Engineer: The target is the bacterial RNA polymerase sigma-24 subunit, ECF subfamily.

Target sequence: MSALFEKTRASTYDEDLALVERFLSGDQTAFEALYAKYYDKVFSIACGILVDHDEAADAVQEVFTLVYRHLGRFDRRSRFSTWLFRVAVNRSIQEARRHRHRWRNVELDETTAGAAPEEADTSDPKVQATLLRMVPADRALLVLFYWEELSLQEIADSLGCNVNAAKTRLYRARERFRMLYEGEA

Starting minibinder: MDFDDKEEFVKYLKEEYGVDMEKMTAEEFVEFLLSPKTSKWSKKIRNLGAFYYALINGSFDVPEKLQ

Predicted complex (target, then binder):
């Protein structure tokens, strides 16, 4: 057994991959570890896209249900987190689109748009209101890059496009944000 | 700490820190965001600052350098 081979294999070792392999071998506690490790991040992503905490909680439950059922299809040449975040982003955008259509006629109801939780949020409420007015895919781009701190590559992977396309879409989303933010100031 | 809009945030930086983000490079603004002067800022306020910098200056550099 060569030290170089062991060192190379150890340097590509990923804690997440080890947990995935344990789960697929029948160890249910490995999935519980993945869930505990990523719950807060997945919830933060969902909250950024959906805004409503109850909708985000429902989306998170669906995300982890899908991951649990489909973990055997995960391509182990990529990071588990990349795959997980793609599932989270896609389900959150899909849910946001459903609620956007449902809530079109309720824009007169301030509790829907202004139903921010009682949490001590020190962010800019005008930014939050503007994000809510955006198409969910554009909102996701801004939230993922600026608040979830995903790289352009991670965003591209989450959206199923190349980095240049993600960069162009992010630029356009930012310009659309600017128009909404400044248009009704 | 709450801000009603971008202009209030810009004014706050000028008054409390003597910082004019419209006249700073991305590198200078990142140095400010990472400085001890802002050590008590929440992640949300730091990210809001980076977002406002990008809106004003049209630059992706600040979030990339923070990561």

Every structure and outcome here is computed, with no experimental confirmation.

For the first trial, predict the consequence of the binder replacements F3N/F51Y for target engagement.

Analyst: Probably weaker engagement, so the start remains the template, the design each trial builds on. Binder F51, in helix 3, nestles among target V127, L142, Y146, W147 and F177, while binder loop residue F3 only grazes the target. A hydroxyl may be unwelcome in that hydrophobic patch, but the variant has no reliable pose and neither replacement is isolated.

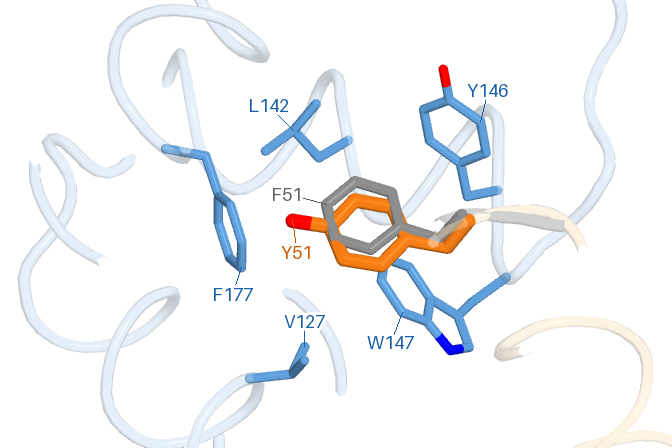
F51Y laid onto the template's pose, with the old side chain gray, the new one orange and target V127, L142, Y146, W147 and F177 blue. Here and below, any dashes link polar atoms that lie close in one sampled model; the description keeps to bonds found in a majority of the models.

Engineer: Does I45Y/Y52R make this binder stickier to the target?

Analyst: No, it is predicted to be less sticky. In binder helix 3, I45 is peripheral, but Y52 hydrogen-bonds to target D124 and Y181 and rests on V127. Arginine may not reproduce that mix of ring packing and polar bonding, though the new placement is uncertain and I45Y could contribute.

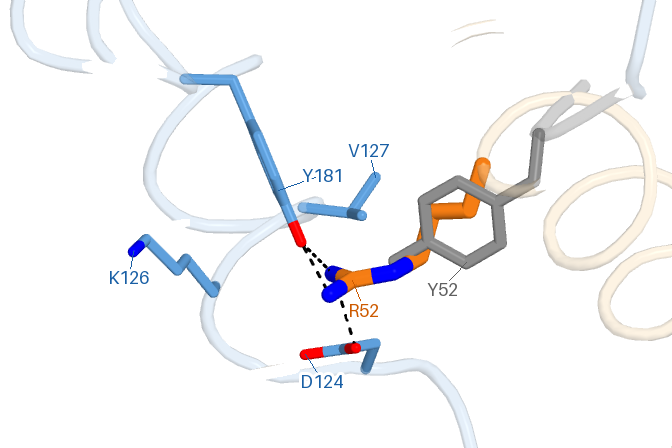
Y52R with target D124, K126, V127 and Y181.

Engineer: Can the K6M/Q67L variant out-bind the template?

Analyst: No, it is expected to fall short. Binder K6, in helix 1, lies against target Y181 and forms a salt bridge with E182. The binder's terminal Q67 hydrogen-bonds to the backbone of target E149. Nonpolar side chains cannot supply those polar links, a plausible cost, although no dependable pose confirms it.

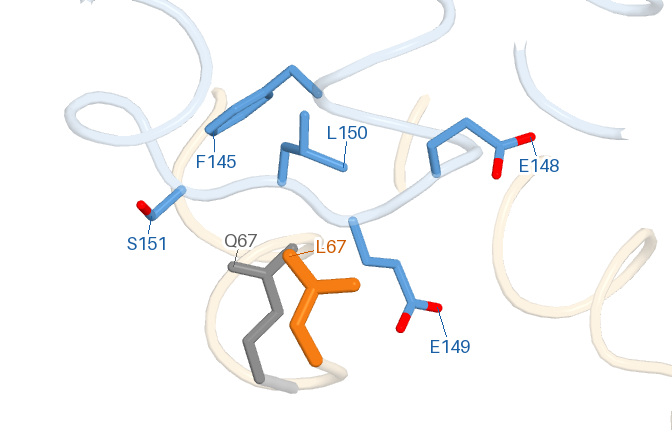
Q67L laid onto the template's pose, near target F145, E148 and E149.

Engineer: Predict the consequence of D5Y/F51Y for engagement.

Analyst: Probably weaker engagement. Binder loop residue D5 only brushes target D124, K126 and Y181, and the variant's contacts are unresolved. Both pairs containing F51Y lose, which suggests, without proving, that the hydrophobic patch prefers phenylalanine.

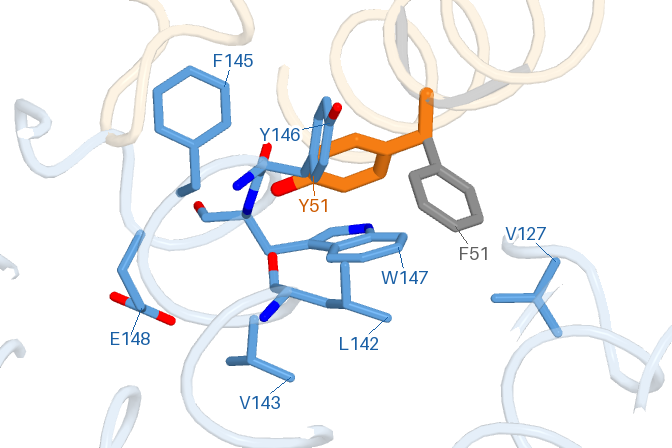
F51Y laid onto the template's pose, among target V127, L142, Y146 and W147.

Engineer: Does S42A/L55K make the binder stickier?

Analyst: No, less sticky in the prediction. Binder loop residue S42 has no consistent contact, whereas L55, in helix 3, leans on target F177 and R178 and bonds to R178 through its backbone. Putting a charge into that packing is the likelier problem, but the variant cannot be placed reliably.

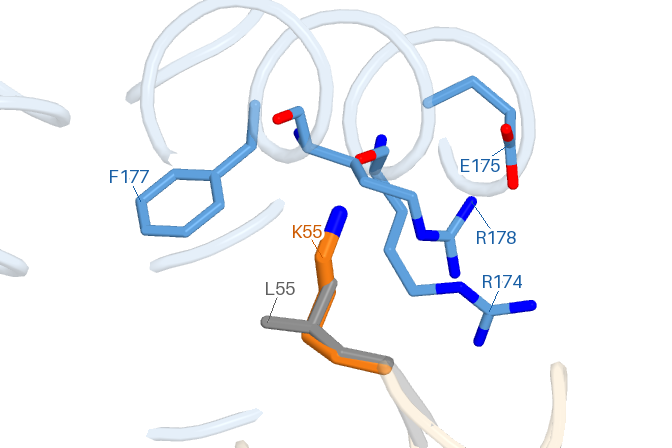
L55K laid onto the template's pose, beside target R174, F177 and R178.

Engineer: Can K44E out-bind the template?

Analyst: No, it is predicted to tie, and the template stays. Binder K44, in helix 3, forms a salt bridge with target D121. Reversing the charge should break it, so the bridge may matter little. With the new pose uncertain, the contacts don't explain the tie.

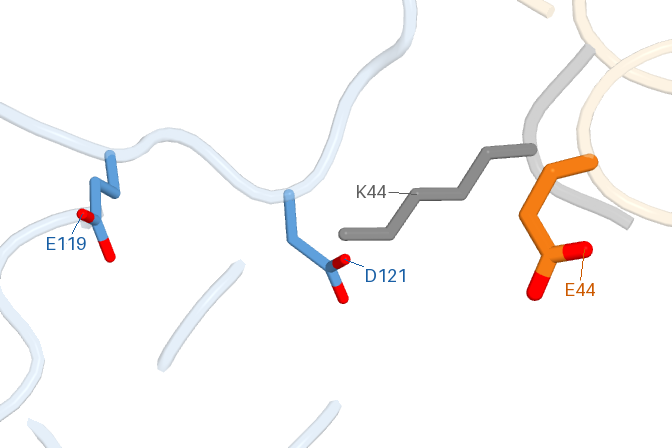
K44E with target E119 and D121.

Engineer: What do you predict for engagement with A50M/F51L?

Analyst: Probably weaker engagement. Both sit in binder helix 3, where A50 skims target Y146. Methionine might crowd that spot, or leucine might fill the aromatic patch less well than binder F51. There is no trustworthy pose to distinguish these possibilities.

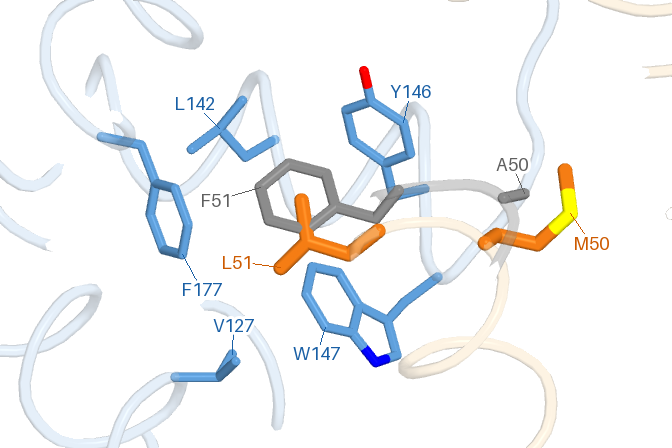
A50M/F51L with target V127, L142, Y146, W147 and F177.

Engineer: Does N47K make the binder stickier?

Analyst: No, about equally sticky as modelled, so it isn't kept. Binder N47, in helix 3, lightly touches target Y146, W147 and E149. Lysine could in principle pair with that glutamate, but its placement is unsettled and no benefit appears.

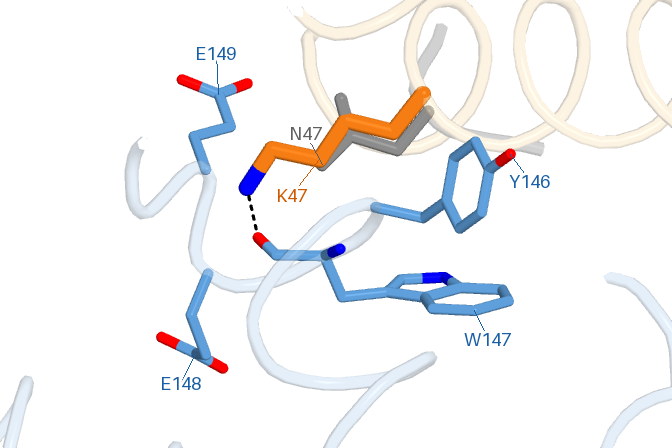
N47K with target Y146, W147, E148 and E149.

Engineer: Can L48T/Q67N out-bind the template?

Analyst: No, a computed tie leaves the template unchanged. In binder helix 3, L48 rests on target D124, while T48 instead hydrogen-bonds to target W147. The shorter binder N67 loses the bond to target E149. Elsewhere, binder K44 gains packing on target T122, binder K6 loses its salt bridge, and binder Y52 loses its links to target V127 and Y181. Gains and losses may cancel.

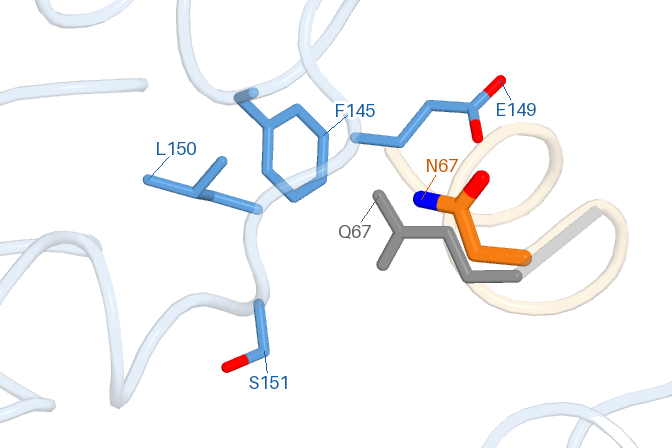
Q67N with target F145, E149, L150 and S151.

Engineer: Predict the consequence of D2K/Q67R for engagement.

Analyst: Probably much stronger engagement, and this becomes the template. Binder loop residue D2 hardly reaches target S123, whereas K2 forms a salt bridge with target E118. At the other end, binder R67 keeps the bond to target E149's backbone, adds one to F145's backbone and lies against E149. Long, positive side chains seem to suit these acidic surroundings, though the credit can't be divided.

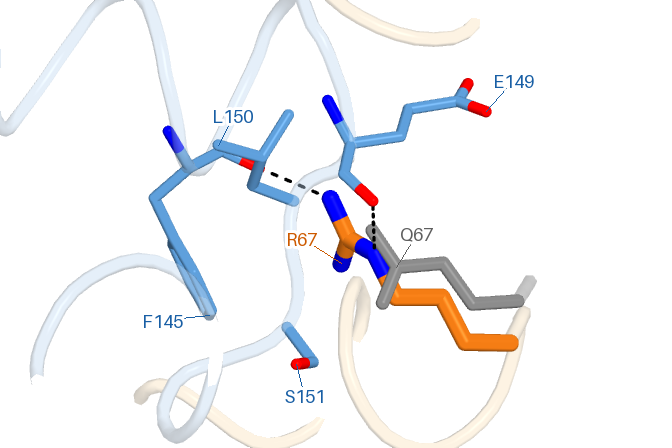
Q67R with target F145, E149, L150 and S151.

Engineer: Does D4K make this new template stickier?

Analyst: Yes, it is predicted to be stickier, and it carries forward. This binder loop position only grazes target D124 and K126 either way, with lysine also brushing P125. However, binder F3 gains a backbone-to-backbone hydrogen bond with target S123, and binder Y52 settles against target D124. Removing a negative charge near that aspartate may let the loop sit better.

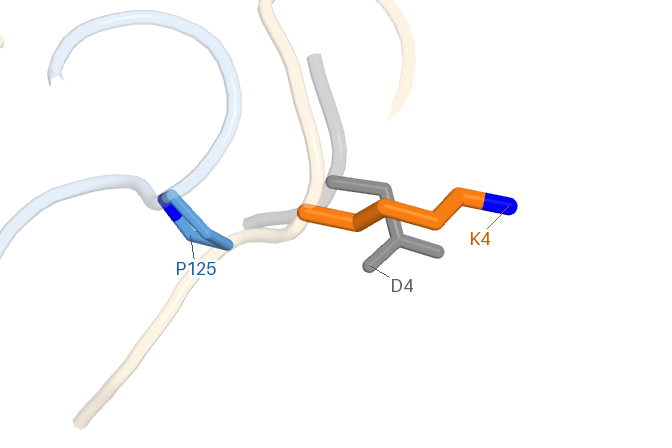
D4K with target P125.

Engineer: Can F60D/P63R out-bind the template?

Analyst: Yes, the prediction says it can, making it the template. Both lie in binder helix 4. F60 contacts target F145, K167, L170, Y171 and R174, and aspartate retains only F145. Binder R63 keeps proline's contacts with target F145 and Y146 and adds E149, a favorable charge match.

Binder E64 also meets target F145, and binder K4 gains a backbone-to-backbone bond with target K126. Together these may outweigh the lost ring packing, binder K6's lost salt bridge and binder Y52's lost hold on target D124. Neither replacement is assessed alone.

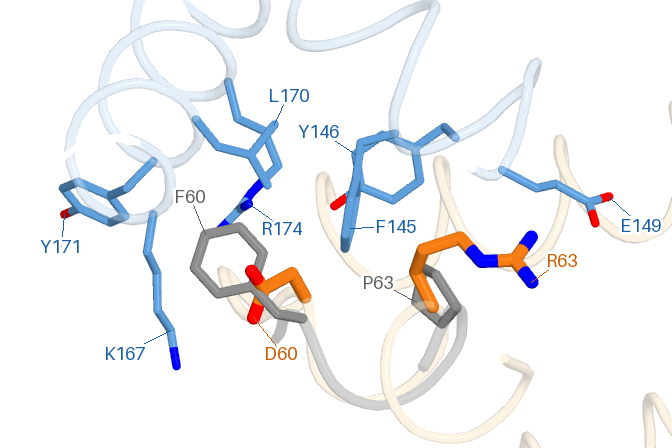
F60D/P63R with target F145, Y146, E149, K167, L170, Y171 and R174.

Engineer: Predict how K6L affects engagement.

Analyst: Probably weaker engagement, so lysine stays. Binder L6 preserves the packing and backbone hydrogen bond to target Y181, so local contacts don't explain it. Binder Y52 even regains target D124, but binder K2 slips off target S123 and binder K4 loses its bond to target K126. The cost may lie in that neighboring loop.

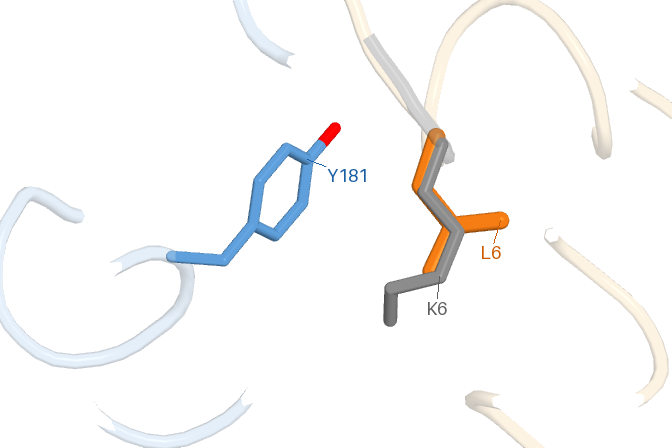
K6L with target Y181.

Engineer: Does K2M/E64R make the binder stickier?

Analyst: No, it is expected to be less sticky. Binder K2 lies against target S123 and P125, and methionine keeps only P125. In helix 4, binder R64 merely skims target F145, where E64 sits against it. Either thinned contact could be responsible.

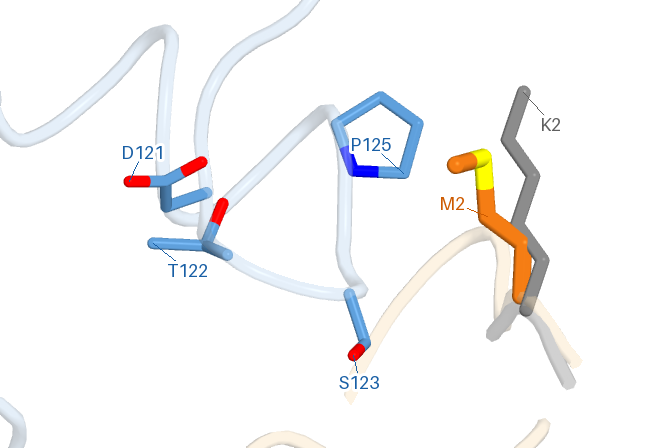
K2M with target D121, T122, S123 and P125.

Engineer: Can K44W out-bind the template?

Analyst: No, it falls short as modelled. In this template binder K44 just grazes target W147, while tryptophan spreads over target T122, S123, D124 and W147. Binder Y52 regains its bond to target D124, yet binder K4 again loses its bond to target K126. The bulky ring may disturb the pairing of the loops, despite its added contact.

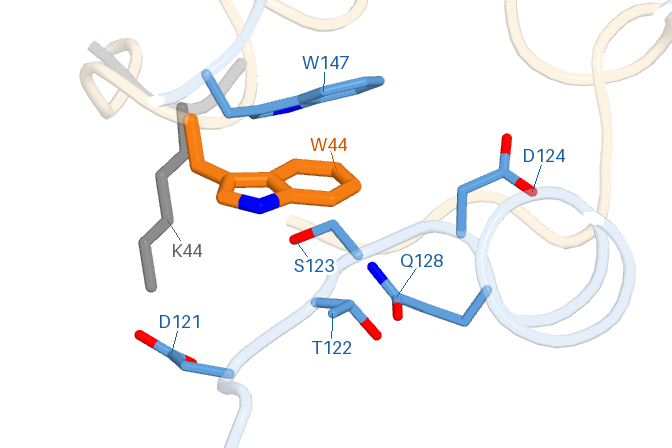
K44W with target T122, S123, D124 and W147.

Engineer: Which design ranks best overall?

Analyst: The one carrying D2K/D4K/F60D/P63R/Q67R. It is predicted to bind far better than the start, with a confidently modelled interface.

Final sequence: MKFKDKEEFVKYLKEEYGVDMEKMTAEEFVEFLLSPKTSKWSKKIRNLGAFYYALINGSDDVREKLR

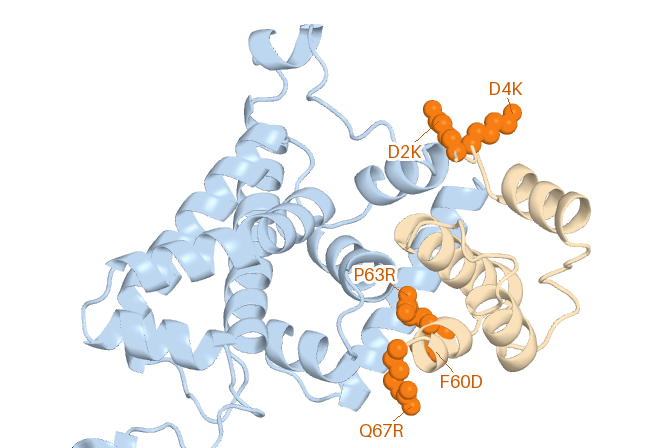
The final complex, target pale blue and binder pale orange, with side chains that differ from the start as orange spheres.

Engineer: What does this target want from a binder?

Analyst: The predictions favor a hydrophobic face on binder helix 3: phenylalanine at 51 against target V127, Y146, W147 and F177, tyrosine at 52 bonding to target Y181, and leucine at 55 against target F177 and R178. Variants that change these lose, though always alongside another replacement.

Around that core, they favor lysines at binder 2, 4 and 6, with the opening loop's backbone bonded to target S123 and K126. Near target F145 and E149, they favor binder R63 together with D60, and keeping E64. Binder R67 is favored as a pair with K2, although it isn't among the final design's main contacts.

Positive charge is no general remedy, since N47K only ties and the pairs containing Y52R, L55K or E64R lose. The predictions argue against charging the core, and against hydrophobic replacements such as K6L and K44W that come at the expense of the loop's backbone pairing.